Student: The target is an aspartyl-phosphate phosphatase Spo0E family protein from Paenibacillus.

Target sequence: MQTDNILSHHVETARQKLHDLQNKYGFGHASVLKQSMVLDELINQYQYTYYKRKKSNCLNAEDLGE

Starting minibinder sequence: PSEIVRLAIEALRAGSAGRMDRARRRIEREVKSPEAKRRVIESLIEEARSVLLRRHGVSEEMFEQVVRAIRANGYDPAKAVRILLTLVFLK

Predicted structure:
């Protein structure tokens, strides 16, 4: 729960930065492409965490071995 | 569309850089001439239009900016696929 909110906030912040860079420099600029890769990494981390929680919930939430 | 283009489109629908990197590697390794690479990237752009506009809510104007950027970078496969993913990540 708390971890999901922190990761979601990091993703949203990185997305805003990507948006700002794209507006300033345009698609194809090195800074934009680099930030796109940063956001990609954050999204992967968020999705991995989400999948682990979803699998636990599919086995009935009572078994939340942390 | 070719198998490589289908793979890239599936990656674009999912917003998956990992799947897109697989498609990029196939373009670089298996598509032998610069002209053939350009044709693959143009086919990808054509197929990506519907996915970006309908599934991801991208505006026509933003899509045209992306196409111009891909062309300005000479249809480089690594840059082309990253530019398309960037548009998805902005949504």
């Amino acid at each position: 729960m708390q971890t999901d909110n922190i990761l979601s906030h990091h993703v949203e912040t990185a997305r805003q930065k990507l948006h700002d860079l794209q507006n300033k420099y345009g698609f194809g600029h090195a800074s934009v492409l680099k930030q796109s890769m940063v956001l990609d990494e954050l999204i992967n981390q968020y999705q991995y965490t989400y999948y682990k929680r979803k699998k636990s919930n599919c086995l009935n939430a009572e078994d939340l071995g942390e | 569309p070719s198998e490589i283009v289908r793979l890239a489109i599936e990656a674009l629908r999912a917003g998956s850089a990992g799947r897109m990197d697989r498609a990029r590697r196939r373009i670089e390794r298996e598509v032998k001439s610069p002209e053939a690479k350009r044709r693959v990237i143009e086919s990808l752009i054509e197929e990506a239009r519907s996915v970006l506009l309908r599934r991801h809510g991208v505006s026509e104007e933003m899509f045209e900016q992306v196409v111009r950027a891909i062309r300005a970078n000479g249809y480089d496969p690594a840059k082309a696929v990253r530019i398309l993913l960037t548009l998805v990540f902005l949504k």

Tutor: All the structures and binding outcomes we discuss are computed predictions, not measurements.

Student: What does Asn73→Val do in the binder?

Tutor: Asn73, on helix 4, only grazes the target's Gly28. Computed binding stays about the same, so the starting design remains the current lead. Valine is just as marginal a neighbour of Gly28, which may explain why its different chemistry matters little.

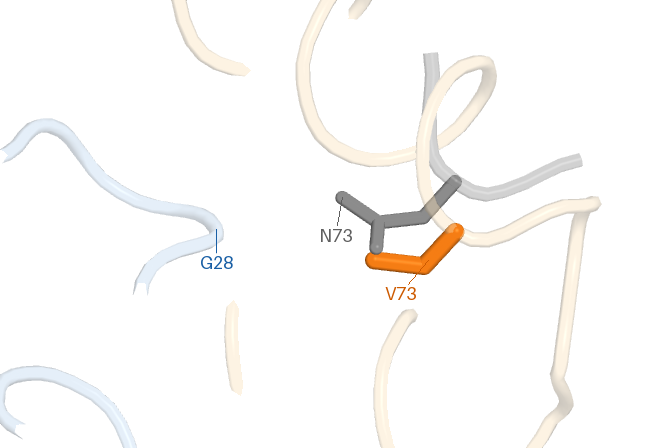
Asn73→Val near target Gly28, with the old side chain in gray, the new one in orange and the target in blue. Throughout, dashed lines are the polar contacts of just the one model drawn; some don't hold up in repeat predictions, and the text doesn't count them.

Student: What about Phe89→Val, on helix 5?

Tutor: Phe89 rests against the target's Leu39, Asp40 and Ile43 and makes a backbone hydrogen bond to its Arg15. The mutant is predicted to bind more tightly and becomes the current lead. Valine keeps the hydrogen bond and the contacts with Leu39 and Ile43, although binder Leu90 loses touch with target Gln22. Perhaps the large aromatic ring fits awkwardly beside the charged Asp40.

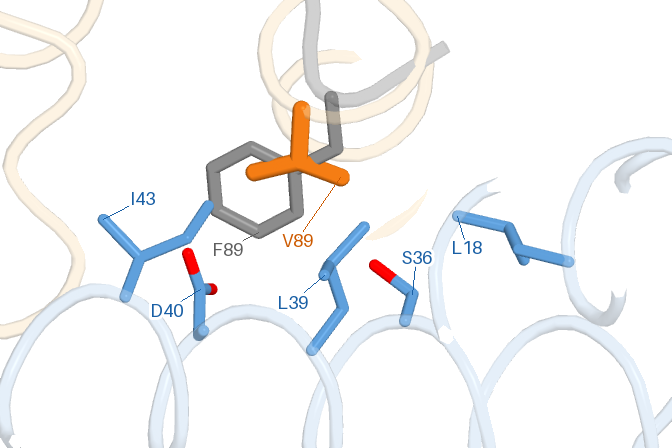
Phe89→Val, with target Leu18, Ser36, Leu39, Asp40 and Ile43.

Student: And Lys79→Thr together with Arg82→Tyr?

Tutor: Both sit on helix 5. Lys79 brushes target Leu33, while Arg82 lies along Leu33 and Met37, hydrogen-bonds to Ser36 and forms a salt bridge with Asp40. The modelled interface deteriorates sharply, and neither substitution is kept. The binder can no longer be placed reliably. Losing arginine's polar contacts is a plausible cause, but this pair cannot separate the two effects.

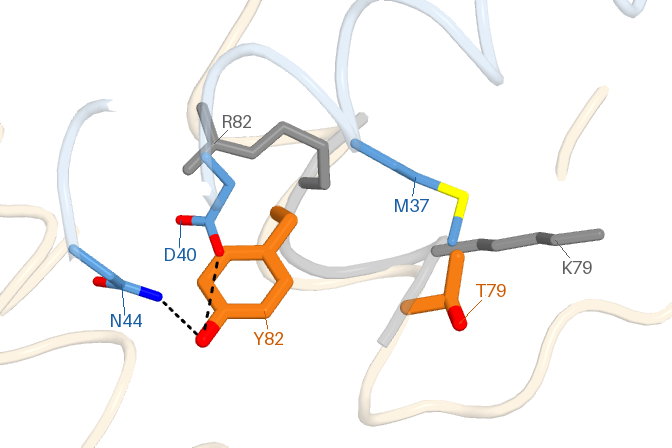
Lys79→Thr and Arg82→Tyr near target Met37, Asp40 and Asn44, with the old binder overlaid on the new pose.

Student: How does Gly18→Arg with Val66→Ala fare?

Tutor: Binder Gly18, on helix 2, has no consistent contact with the target, and Val66, on helix 4, touches Phe27 in a target loop. Computed binding goes up, so both substitutions join Val89 in the current lead. Arg18 also lacks a steady partner, and Ala66 still touches Phe27. Alanine might give the ring more room, and both new residues generally favor helices more than the old ones, but neither can be credited alone.

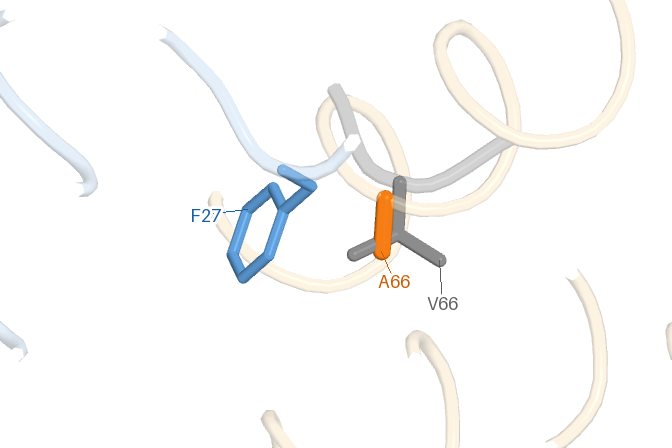
Val66→Ala beside target Phe27.

Student: What happens with Arg82→Pro?

Tutor: In the current lead, Arg82 contacts target Leu33 and Met37 and hydrogen-bonds to Ser36, without the earlier salt bridge. This mutant is predicted to bind far more weakly. Proline retains only the Leu33 contact. It cannot donate a hydrogen bond, and it probably strains helix 5 too.

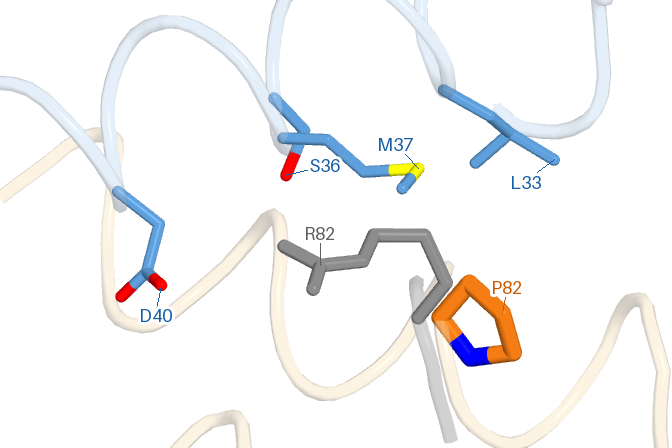
Arg82→Pro, with target Leu33, Ser36, Met37 and Asp40.

Student: And Arg82→Leu?

Tutor: This replaces the same arginine, with its hold on target Leu33, Ser36 and Met37. Computed binding goes down steeply. Leucine reaches only Met37, and new contacts from binder Ile83 to target Gly28 and from binder Val89 to target Ser36 do not compensate. Leucine suits helices, so the likely problem is the loss of arginine's reach and polar tip.

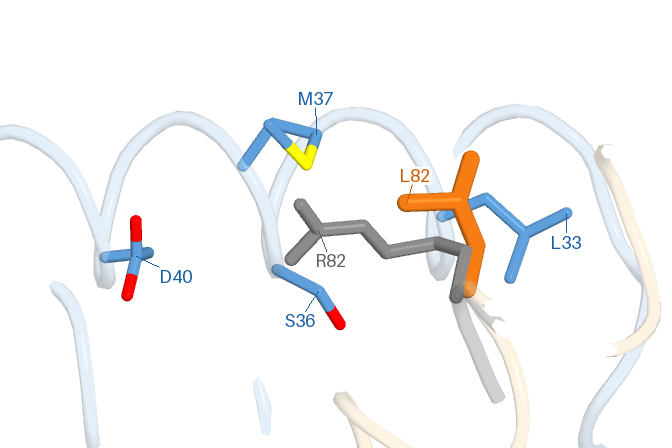
Arg82→Leu, with target Leu33, Ser36, Met37 and Asp40.

Student: What does Arg54→Asn do?

Tutor: Arg54 is on helix 3 and makes no lasting contact with the target. The modelled interface is essentially unchanged, and the current lead stands. Asparagine makes no lasting contact either, consistent with a position that contributes little to recognition.

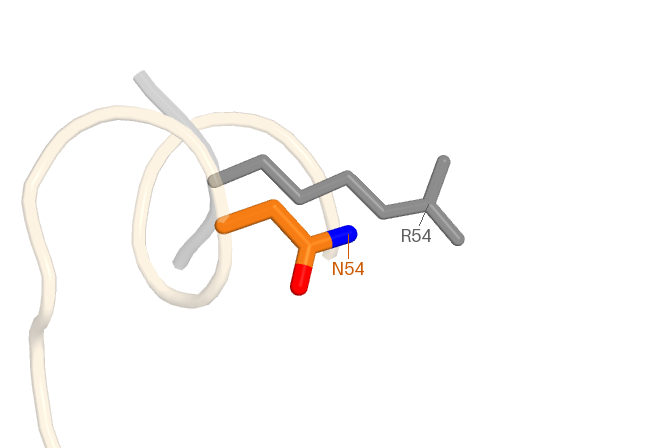
Arg54→Asn, with no target residue close enough to be drawn.

Student: What about Arg82→Tyr by itself?

Tutor: Here Lys79 stays, and only the arginine facing target Leu33, Ser36 and Met37 changes. The mutant is predicted to bind much more weakly, with no dependable placement on the target. Tyrosine is therefore damaging even without Lys79→Thr, perhaps because a rigid ring cannot follow the path of arginine's flexible chain.

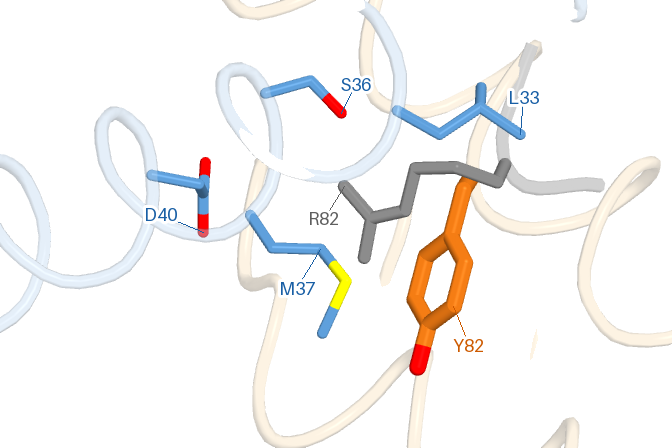
Arg82→Tyr, with target Leu33, Ser36, Met37 and Asp40.

Student: How does Ala69→Leu turn out?

Tutor: Ala69, on helix 4, is among the binder residues surrounding target Phe27. The modelled interface deteriorates severely. The binder's position becomes too uncertain to assign contacts to leucine, but a reasonable inference is that the larger side chain takes up space that Phe27 needs.

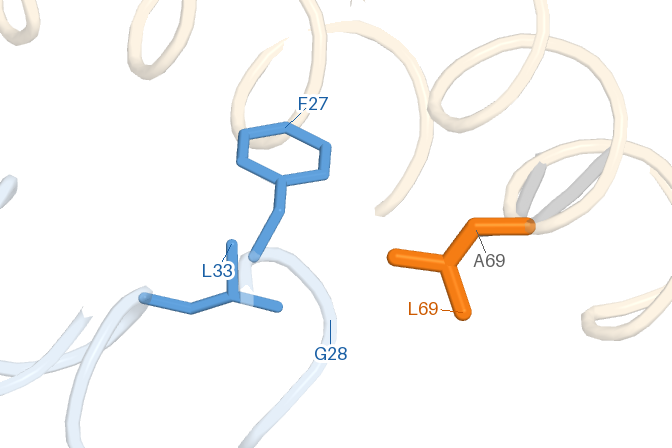
Ala69→Leu near target Phe27, Gly28 and Leu33, with the old binder overlaid on the new pose.

Student: And Thr86→Lys?

Tutor: Thr86, on helix 5, nestles against the target's Leu18, Phe27 and Ser36 and hydrogen-bonds to that serine. Computed binding goes down by a large margin, and no trustworthy arrangement of the complex emerges. Threonine offers a methyl group and a hydroxyl in a compact shape, matching this mixed surface. A long, charged lysine probably cannot fit there.

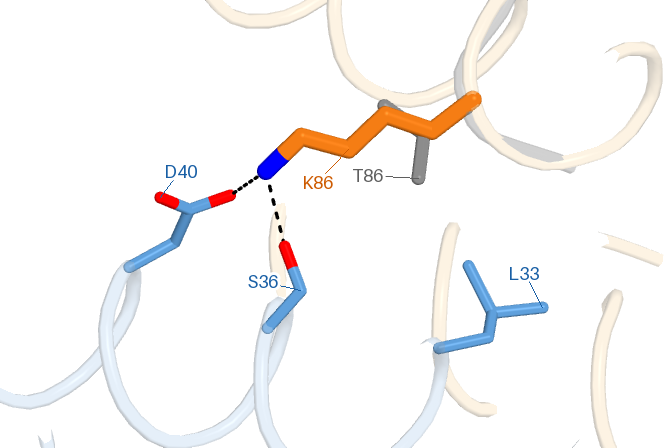
Thr86→Lys near target Leu33, Ser36 and Asp40, with the old binder overlaid on the new pose.

Student: What comes of Arg82→Met?

Tutor: The arginine spanning target Leu33 and Met37 and bonding to Ser36 gives way to another flexible, unbranched side chain. This mutant is predicted to bind far more weakly, and its docking is uncertain. Methionine resembles arginine's nonpolar stem but lacks its charged, hydrogen-bonding end, which suggests that the stem alone is insufficient.

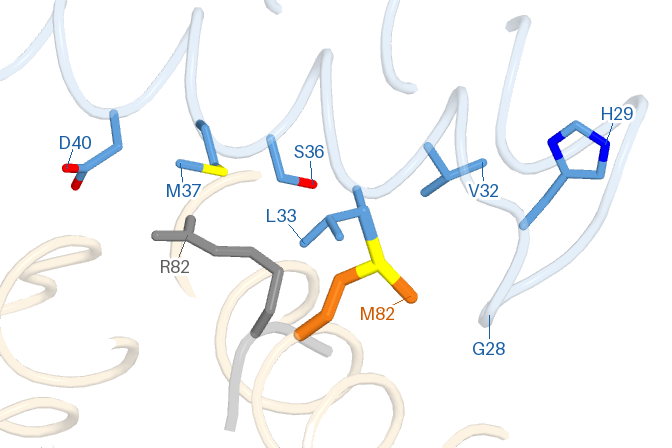
Arg82→Met, with target residues including Leu33, Ser36, Met37 and Asp40.

Student: What about Ala17→Ser, on helix 2?

Tutor: Ala17 is only just within reach of target Asp40. Computed binding holds roughly level, so the current lead keeps alanine. Serine does hydrogen-bond to Asp40, and binder Arg82 regains its salt bridge to that residue. These polar contacts may merely repay the cost of displacing water.

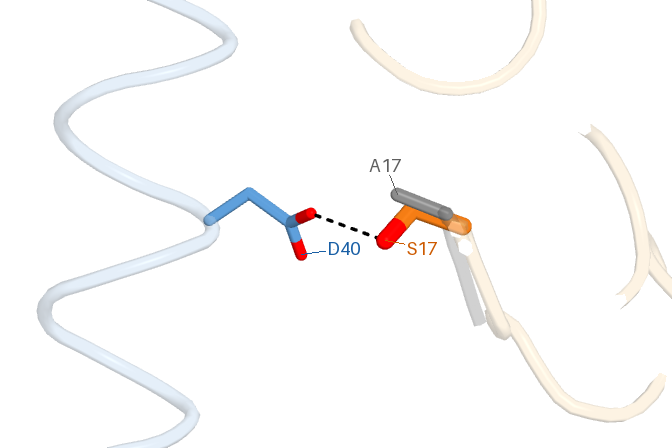
Ala17→Ser beside target Asp40.

Student: And Ala17→Val combined with Arg82→Val?

Tutor: Ala17 skims target Asp40, while Arg82 engages Leu33, Ser36 and Met37. The modelled interface deteriorates greatly, leaving no reliable picture of either valine's contacts. The other substitutions at position 82 make the missing arginine the likelier cause, although Val17 may also contribute.

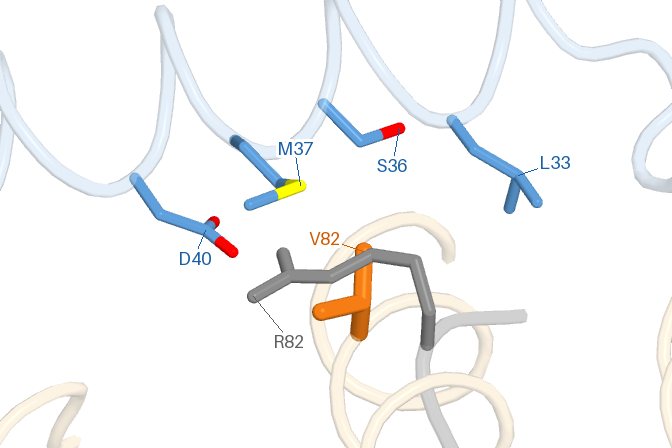
Arg82→Val, with target Leu33, Ser36, Met37 and Asp40.

Student: How does Ala17→Lys compare with the current lead?

Tutor: Again the alanine has only a glancing contact with target Asp40. The mutant is predicted to bind more weakly and is set aside. Lysine leans against Asp40, but the salt bridge that appears comes from binder Arg82. The contacts do not explain the decline, though confining a lysine without pairing its charge could be costly.

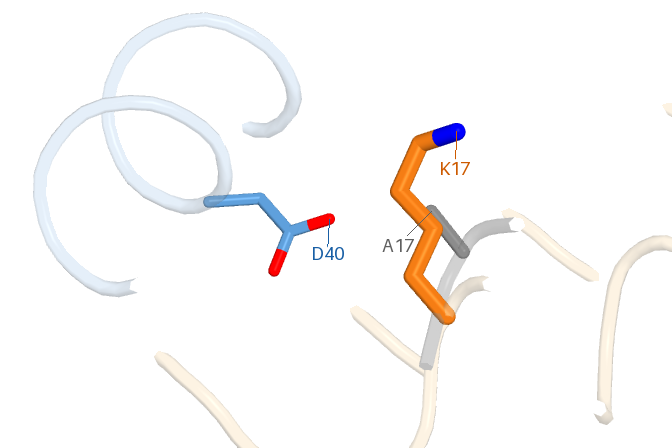
Ala17→Lys beside target Asp40.

Student: What does Lys79→Trp do?

Tutor: In the current lead, Lys79 rests against target Leu33. Computed binding goes down, so lysine stays. Tryptophan spreads over the target's Gly28, Ala30 and Leu33, and binder Ile83 now meets Leu33 too. Broader contact need not mean a better fit, and the bulky ring may disturb how the neighbouring Phe27 loop sits.

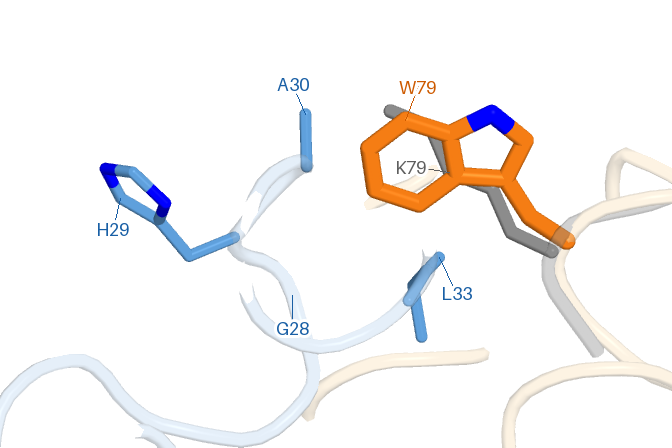
Lys79→Trp, with target Gly28, His29, Ala30 and Leu33.

Student: And Ala69→Phe?

Tutor: Ala69 lies against the target's Phe27. With phenylalanine there, the mutant is predicted to bind much more weakly. It has no well-defined position on the target, so nothing supports stacking between the rings. As with leucine, the likely reason is too much bulk in a tight space.

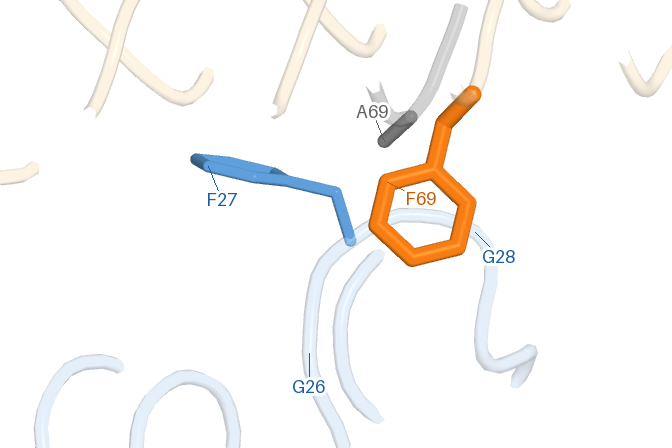
Ala69→Phe, with target Gly26, Phe27 and Gly28.

Student: What happens with Val89→Arg?

Tutor: In the current lead, Val89 touches target Leu39, Asp40 and Ile43 and makes the backbone hydrogen bond to Arg15. The modelled interface improves, and this mutant becomes the current lead. Arginine gives up Ile43 but keeps the backbone bond and the Leu39 contact. It also forms a salt bridge with Asp40, as binder Arg82 now does again. Its nonpolar stem and positive tip appear to suit a patch where a leucine adjoins an acid.

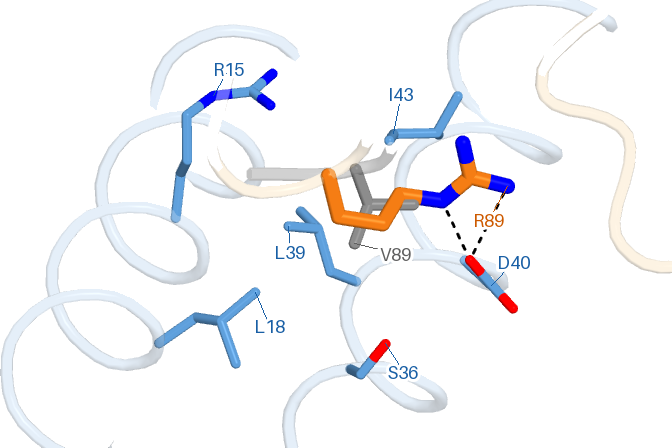
Val89→Arg, with target Arg15, Leu18, Ser36, Leu39, Asp40 and Ile43.

Student: Which design ranks highest overall?

Tutor: The one carrying Gly18→Arg, Val66→Ala and Phe89→Arg relative to the start. It is predicted to bind far more tightly than the starting design, and its interface is modelled with confidence.

Its sequence is: PSEIVRLAIEALRAGSARRMDRARRRIEREVKSPEAKRRVIESLIEEARSVLLRRHGVSEEMFEQAVRAIRANGYDPAKAVRILLTLVRLK

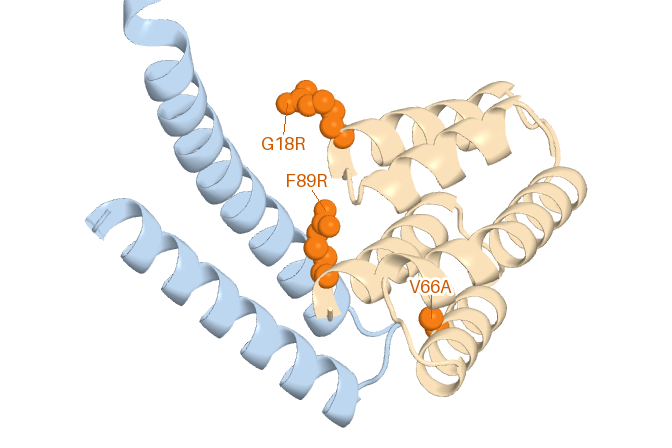
The whole final complex, with the target in pale blue, the binder in pale orange and side chains that differ from the start as orange spheres.

Student: So what does this target want from a binder?

Tutor: The predictions favor a close-fitting, mostly nonpolar pocket around target Phe27. Binder Met62, Gln65, Ala66 and Ala69 line it from helix 4, and Ile83, Thr86, Leu87 and Leu90 from helix 5. Position 69 does best small, and position 86 as a compact threonine that hydrogen-bonds to target Ser36. Alanine at 66 is supported only in combination with Arg18. At the edge, Gln65 hydrogen-bonds to target Gln22, and Leu90 covers target Leu18 and His19.

Along the target helix from Leu33 to Asp40, the predictions favor arginines at binder positions 82 and 89, with their stems against nonpolar residues and their tips paired with Asp40. Every replacement tried at 82 fares far worse, and at 89 arginine outranks valine, which outranks phenylalanine. They argue against leucine or phenylalanine at 69, tryptophan at 79, and lysine at 86 or 17, so added bulk or positive charge has to suit the space available.